A tyrosine stands among the methionines, leucines and alanines on one helix of DNA recombination-mediator protein A, offering a binder both an aromatic ring and a hydroxyl. The site around it takes in neighboring helices and part of a β-sheet. The structures and outcomes described here all come from computation, and none has been measured.

The target, possibly one domain of the full protein: MSQSIDLINNIDTLAQELATIQQTGSKRIAMLGSRHVPITHQNLIEMMTYALVLAGNRIITSGATGINSAAIKGAMRADPNALTVILPQSLERQPLESRQQLEQVMHLVENPSNDGLSLAEASYLCNKEIISRCQQLICFAYHDSRTLLQTCRDAEEQRKVVTLFYFD

The starting 81-residue minibinder: MSEEDRELLSELLEALAALANAFLGPSNGKYGGRPRFAKKDYYDALRRLVEVFKKAEESGNEDLATAAADILEAFLSYFEQ

Backbone model:
Amino acid sequence: MSQSIDLINNIDTLAQELATIQQTGSKRIAMLGSRHVPITHQNLIEMMTYALVLAGNRIITSGATGINSAAIKGAMRADPNALTVILPQSLERQPLESRQQLEQVMHLVENPSNDGLSLAEASYLCNKEIISRCQQLICFAYHDSRTLLQTCRDAEEQRKVVTLFYFD
Amino acid sequence: MSEEDRELLSELLEALAALANAFLGPSNGKYGGRPRFAKKDYYDALRRLVEVFKKAEESGNEDLATAAADILEAFLSYFEQ
Repeated sequence: MSQSIDLINNIDTLAQELATIQQTGSKRIAMLGSRHVPITHQNLIEMMTYALVLAGNRIITSGATGINSAAIKGAMRADPNALTVILPQSLERQPLESRQQLEQVMHLVENPSNDGLSLAEASYLCNKEIISRCQQLICFAYHDSRTLLQTCRDAEEQRKVVTLFYFD
Repeated sequence: MSEEDRELLSELLEALAALANAFLGPSNGKYGGRPRFAKKDYYDALRRLVEVFKKAEESGNEDLATAAADILEAFLSYFEQ
């Protein structure tokens, strides 16, 4: 069986992974995912993140719209101190809509030295920093989300617990 | 956090996972958009959220009760058009 199939999880494990997370608690969990996802998925991620923080976990994510933004909302609803957001570039490089949310984040880490890179390149470096700080990665991606899928492989190679869910 | 609160959080996470499986699950429709799903599984997941809401209210855990209510409101409104 190829390593790609082993790294790429499926939706059927979500219930088991969430139950395991609840039982263990006190983990540093990275939440990453696609920018363009339905509002129902965003609502689900927000509440999932909220419950995880209330259970004693810490959340690390980035500042993109979609999944990352939903994770920020959920974590801040539970405990802003438990949330860290790492940006691929400076805050000034973020769209205005995102900046309003990000300005409220207690633990915001900017990477202005990467302002000269393409967003894709900066985002990949940022994701590497995020996974280095976590014990577990939960990721929501499309099949063609190359940067997110590589991030999942990198996390697996670093022996993180990785849960990957595909959108079509 | 009390043991009662921790049990409620566990029940909430299980209900959210059940909802995700019913809504996002690996049917022939797979991910994204509105999947084809077993109506029973969807309503069973919503019933589990209602029980979490009731237990949170009874225990005085207003934050968890509000979270459960918010999720119920979002998904009930989604299918009411």

The binder's first helix lays Leu9, Leu13, Leu16, Ala17, Ala20 and Phe23 against the target, and Leu24 follows in a loop. Its third helix runs from that tyrosine, target Tyr50, to target Thr40. This starting design serves as the current lead.

With p.Asp70Ser, the design ranks lower. Binder Asp70, on the third helix, forms a salt bridge with target Arg77. Serine is shorter and uncharged, and losing that pairing may be why the variant finds no reliable pose.

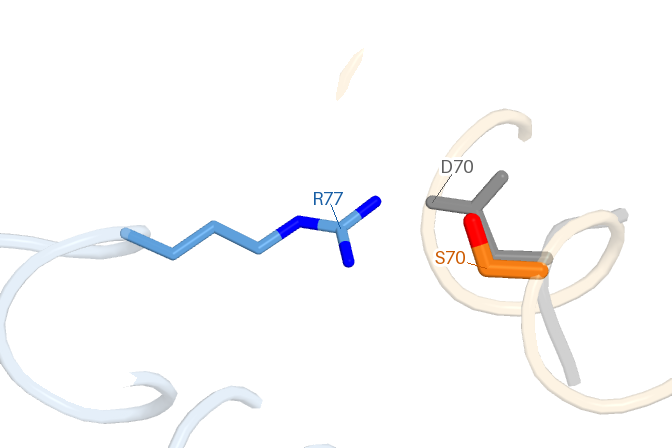
The p.Asp70Ser variant is laid onto the earlier pose near target Arg77, with the old side chain gray, the new one orange and target residues blue. Dashes in these pictures mark polar contacts in a single prediction; some don't hold up in repeat predictions, and the text doesn't count them.

The change p.Ala17Ser leaves the ranking about level. Ala17, in the first helix, rests on target Leu14 and Ala15, whereas serine only grazes target Leu18. The pose shifts: binder Leu12 gains target Ala51 and binder Leu13 gains target Leu52, while binder Leu24 leaves target His41. These gains and losses seem to cancel, and the lead stays unchanged.

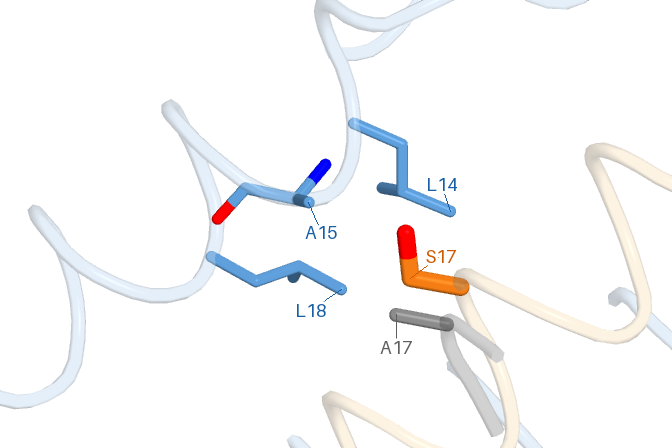
The p.Ala17Ser change is shown with target Leu14, Ala15 and Leu18.

Combining p.Ala20Val, p.Leu24Ile and p.Asp70Glu is computed to be unfavorable. In the lead, binder Ala20 sits against target Leu14 and Leu44, Leu24 against target His41, and Asp70 pairs with target Arg77. The variant has no dependable placement. Added β-branching could disturb the packing, or the longer acid could misplace its charge, but the three effects cannot be separated.

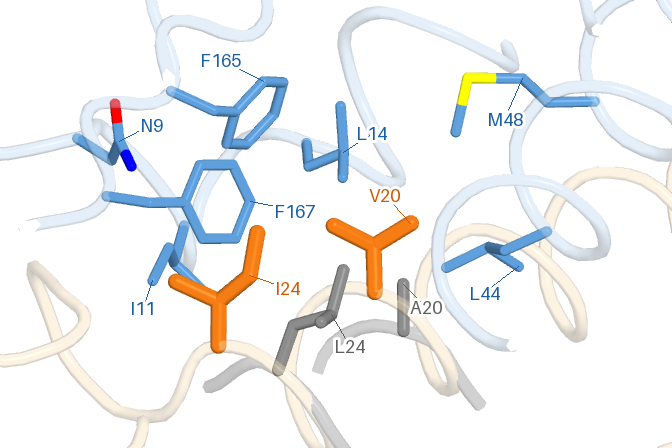
The p.Leu24Ile and p.Ala20Val changes appear near target Leu14, Leu44, Met48, Phe165 and Phe167.

Computed binding goes down when p.Arg6Gln, p.Leu9Ala and p.Leu16Ala are made together in the first helix. Binder Arg6 only brushes target Gln22, but Leu9 covers target Ala51, Leu54 and Ala55, and Leu16 covers target Leu44 and Met47. Trimming both leucines removes much nonpolar surface, a plausible reason that no clear pose emerges, though no single change can be blamed.

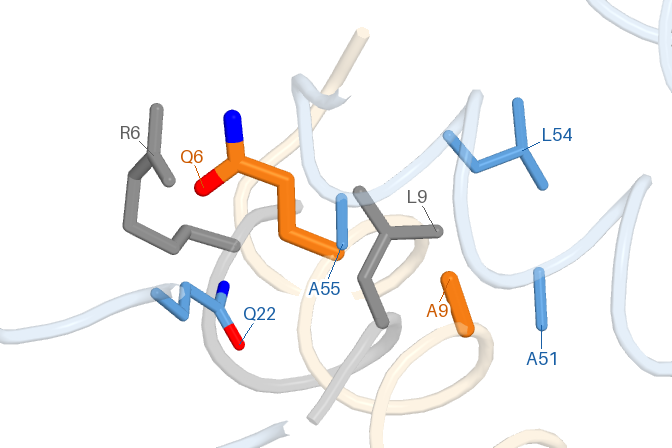
The p.Leu9Ala and p.Arg6Gln changes are drawn with target Gln22, Ala51, Leu54 and Ala55.

The design carrying p.Tyr78Phe ranks lower. Binder Tyr78 lies against target Thr40, and phenylalanine keeps the ring while dropping only the hydroxyl. Even so, the binder's position becomes uncertain. That hydroxyl has no evident hydrogen bond to the target, so the contacts leave this unexplained.

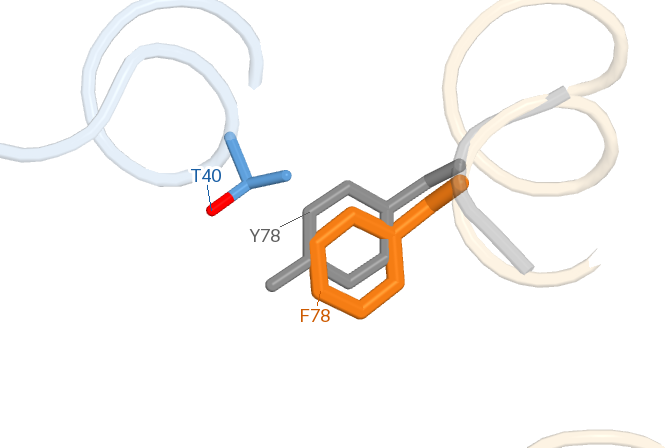
The p.Tyr78Phe variant is overlaid on the earlier pose beside target Thr40.

In the loop after the first helix, p.Pro26Val is computed to be unfavorable. Binder Pro26 has no persistent contact with the target, and the valine variant cannot be placed with confidence. Proline restricts the backbone, so the effect may come through the shape of the loop in this particular design.

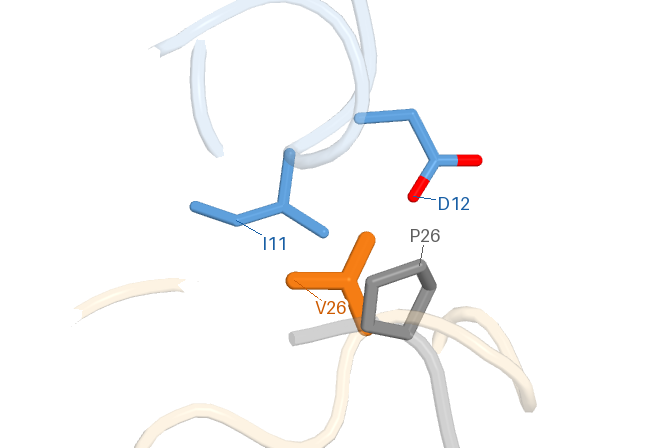
The p.Pro26Val variant is set on the earlier pose near target Ile11 and Asp12.

Further along the loop, p.Tyr31Ile sends computed binding down. Binder Tyr31 merely skims target Tyr166, and with isoleucine no convincing pose is found. So light a contact hardly accounts for the result; the ring may help organize the loop itself.

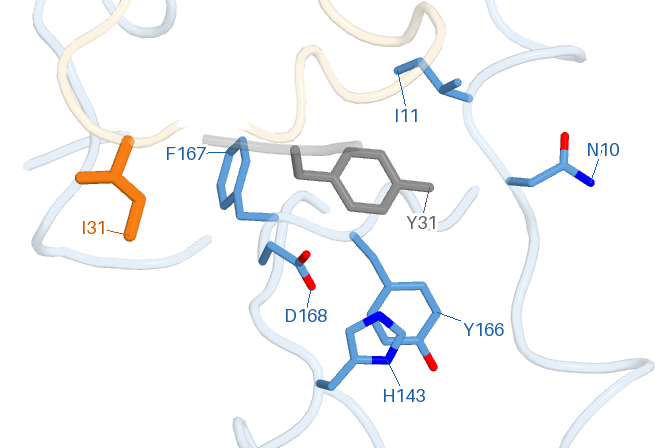
The p.Tyr31Ile variant is superposed on the earlier pose, with target Asn10, Ile11, His143 and Tyr166 to Asp168.

The modelled interface deteriorates with p.Asp63Ala. Binder Asp63, on the third helix, has a hydrogen bond with target Tyr50 that involves the backbone. Alanine keeps the backbone atoms, yet the pose is no longer well defined. The carboxylate may help hold the local geometry, although the contacts do not establish this.

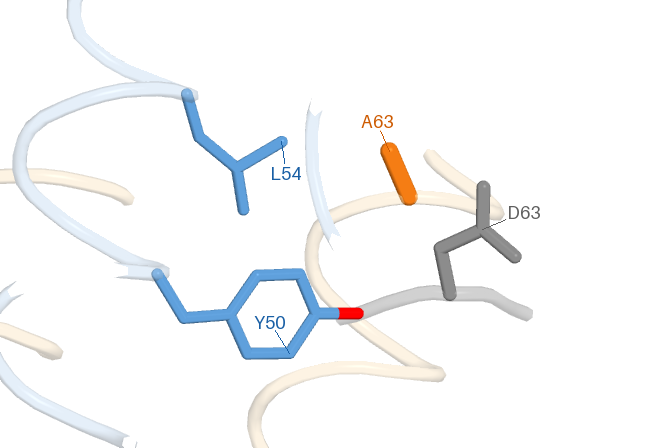
The p.Asp63Ala change is shown beside target Tyr50 and Leu54.

Back in the first helix, p.Leu13Glu ranks lower. Binder Leu13 nestles against target Gln22 and Ala51, in largely nonpolar surroundings. Burying a carboxylate there would mean stripping its water with little compensation, which probably explains why the variant fails to settle.

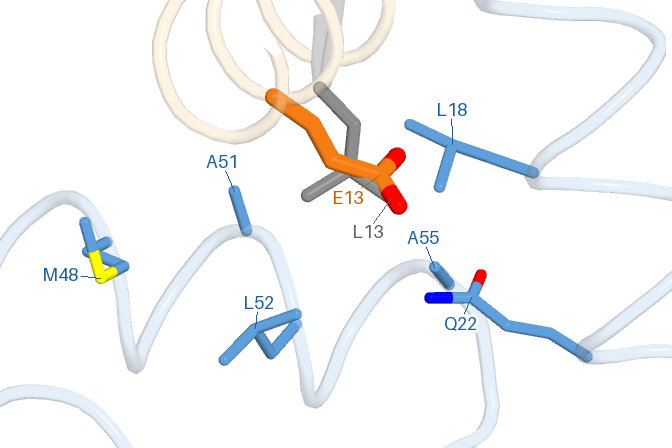
The p.Leu13Glu change is drawn among target Leu18, Gln22, Met48, Ala51, Leu52 and Ala55.

One turn along, p.Leu16Tyr is computed to be unfavorable. Binder Leu16 fits against target Leu44 and Met47, while tyrosine yields no trustworthy pose. Its rigid ring and polar tip may be too much for this spot. Alanine also fared poorly here, albeit alongside other changes, which is consistent with a preference for a medium aliphatic side chain.

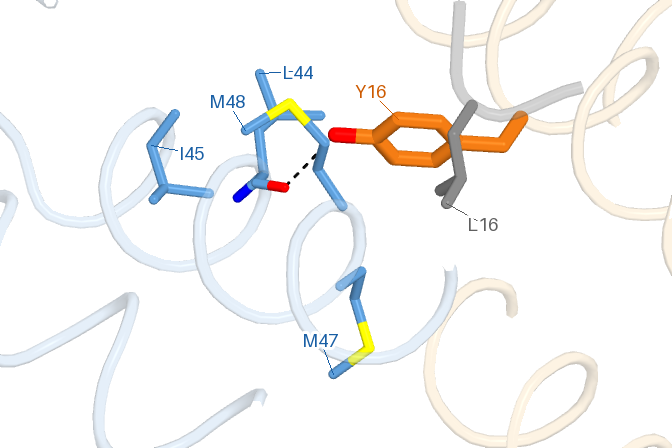
The p.Leu16Tyr change appears with target Leu44, Ile45, Met47 and Met48.

With p.Leu9Gln, computed binding goes down. Binder Leu9 lies over target Ala51, Leu54 and Ala55, whose side chains offer an amide no hydrogen-bonding partner. Glutamine is similar in size, so polarity is the likelier reason that the placement turns doubtful.

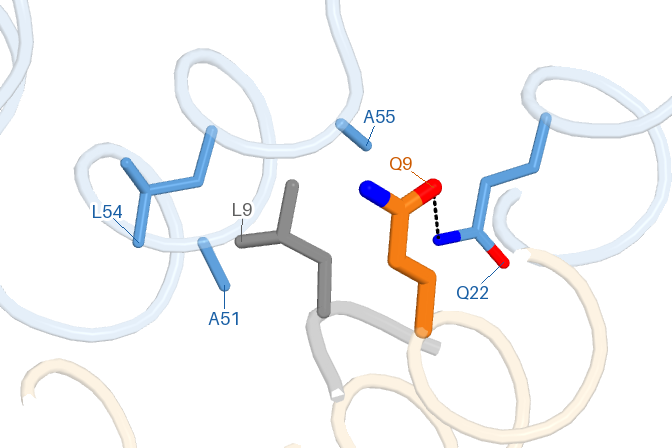
The p.Leu9Gln change is shown against target Gln22, Ala51, Leu54 and Ala55.

The design carrying p.Leu24Phe ranks higher. At the start of the binder's loop, leucine reaches only target His41. Phenylalanine keeps that contact and adds target Leu44, Phe140, Phe165 and Phe167, while the pose shifts and binder Ala20 also meets Phe165. The broad, flat ring appears to fill an aromatic pocket between helix and sheet that leucine leaves open, as the similarly sized isoleucine presumably would. This design becomes the current lead.

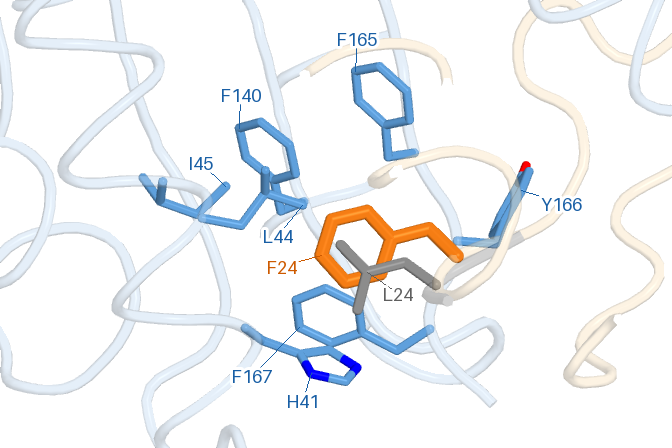
The p.Leu24Phe change is shown with the old binder laid onto the new pose, among target His41, Leu44, Phe140, Phe165 and Phe167.

When p.Leu9Val, p.Pro26Val and p.Ser27Arg are added together, computed binding goes up sharply. Binder Val9 keeps leucine's contacts with target Ala51, Leu54 and Ala55, as suits a nonpolar replacement. Val26 leans on target Phe165, where proline had no lasting partner. Ser27 only grazed target Asn10, but Arg27 forms a salt bridge with target Glu156, lies against Leu164 and Tyr166, and makes a backbone-to-backbone hydrogen bond with Leu164. Binder Gly25 makes the same kind of bond with target Tyr166, and binder Leu64 gains target Tyr50.

The loop thus seems to pair with the target's strand like an extra piece of sheet. Valine suits such an extended backbone, but it was unfavorable alone in the starting design, so its value probably depends on its neighbors. The credit belongs to the combination, and all three changes carry forward.

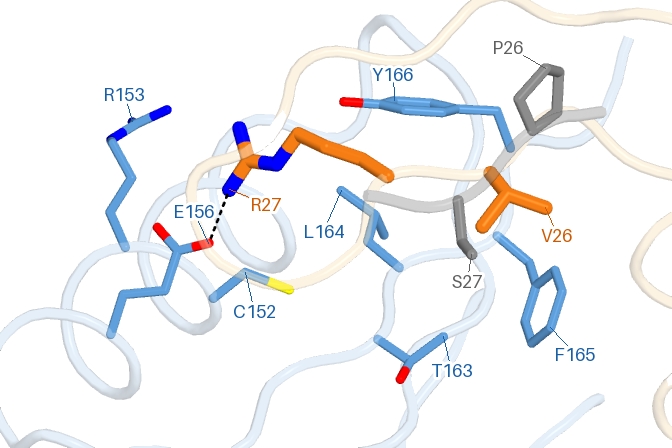
The p.Ser27Arg and p.Pro26Val changes are drawn with target Glu156 and Thr163 to Tyr166.

The modelled interface improves with p.Ala17Phe. In the current lead, binder Ala17 touches only target Leu14, whereas phenylalanine reaches target Leu18, Ile21, Met48, Leu52 and Ile138. The ring appears to occupy a hydrophobic hollow that neither alanine nor serine is large enough to fill. Binder Ala20 gains target Met48, though binder Leu16 leaves target Leu44 and the salt bridge from Arg27 to target Glu156 disappears. The new packing apparently outweighs those losses, and this design takes over as the current lead.

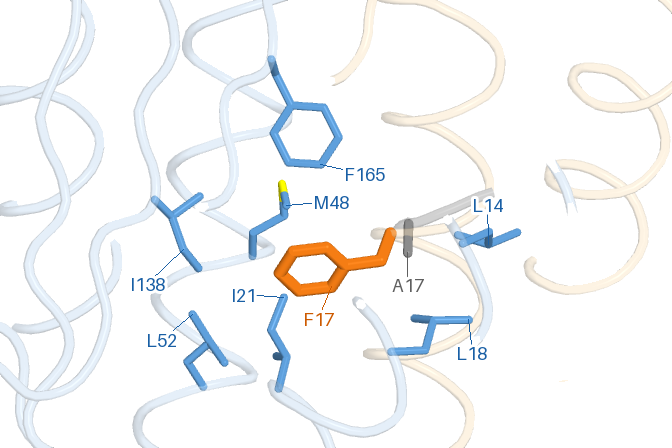
The p.Ala17Phe change is shown among target Leu14, Leu18, Ile21, Met48, Leu52, Ile138 and Phe165.

With p.Ile71Gln, the design ranks far lower. Binder Ile71, on the third helix, presses against target Asn43 and Met47, and glutamine retains only Met47. Binder Leu16 regains target Leu44 and binder Phe24 picks up target Tyr142 and Tyr166, without making up the difference. A flexible, polar side chain probably seals this part of the interface less well than compact isoleucine, so Ile71 stays.

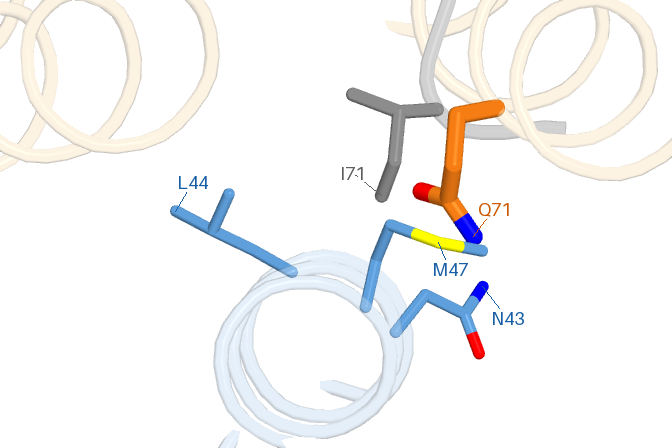
The p.Ile71Gln change appears beside target Asn43, Leu44 and Met47.

The best design overall carries p.Leu9Val, p.Ala17Phe, p.Leu24Phe, p.Pro26Val and p.Ser27Arg. It ranks far higher than the start, and its interface is predicted with confidence.

Its sequence: MSEEDRELVSELLEALFALANAFFGVRNGKYGGRPRFAKKDYYDALRRLVEVFKKAEESGNEDLATAAADILEAFLSYFEQ

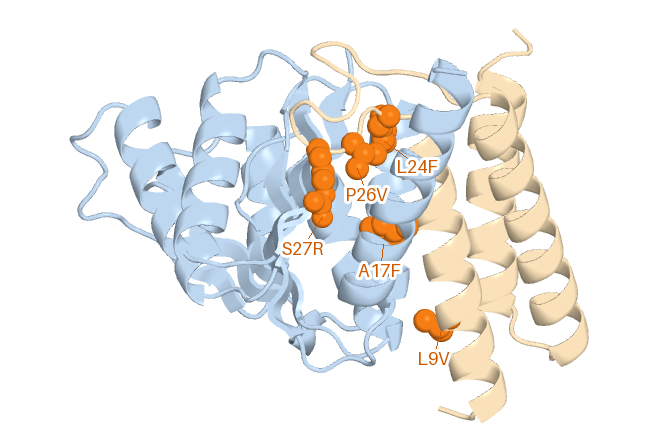
The final complex is shown with the target pale blue, the binder pale orange and the side chains that differ from the start as orange spheres.

For this target, the predictions favor two aromatic anchors on the binder: Phe17 in the hollow lined by target Leu18, Ile21, Met48, Leu52 and Ile138, and Phe24 against target His41, Leu44, Phe140, Phe165 and Phe167. Around them they favor aliphatic side chains at binder positions 9, 13, 16 and 71, covering the target helix from Asn43 to Ala55. They also favor a loop at binder positions 25 to 27 whose backbone pairs with target Leu164 and Tyr166, with Val26 resting on target Phe165; the salt bridge from Arg27 appears dispensable. On the third helix, binder Leu64 and Ala67 cover target Tyr50, while Phe75 and Tyr78 cover target Thr40.

The predictions argue against polar or charged replacements at binder positions 9, 13 and 71, and against tyrosine at 16. Binder Tyr31, Asp63, Asp70 and Tyr78 are best kept too, since replacing each is computed to be unfavorable in the starting design, even where the contacts do not show why.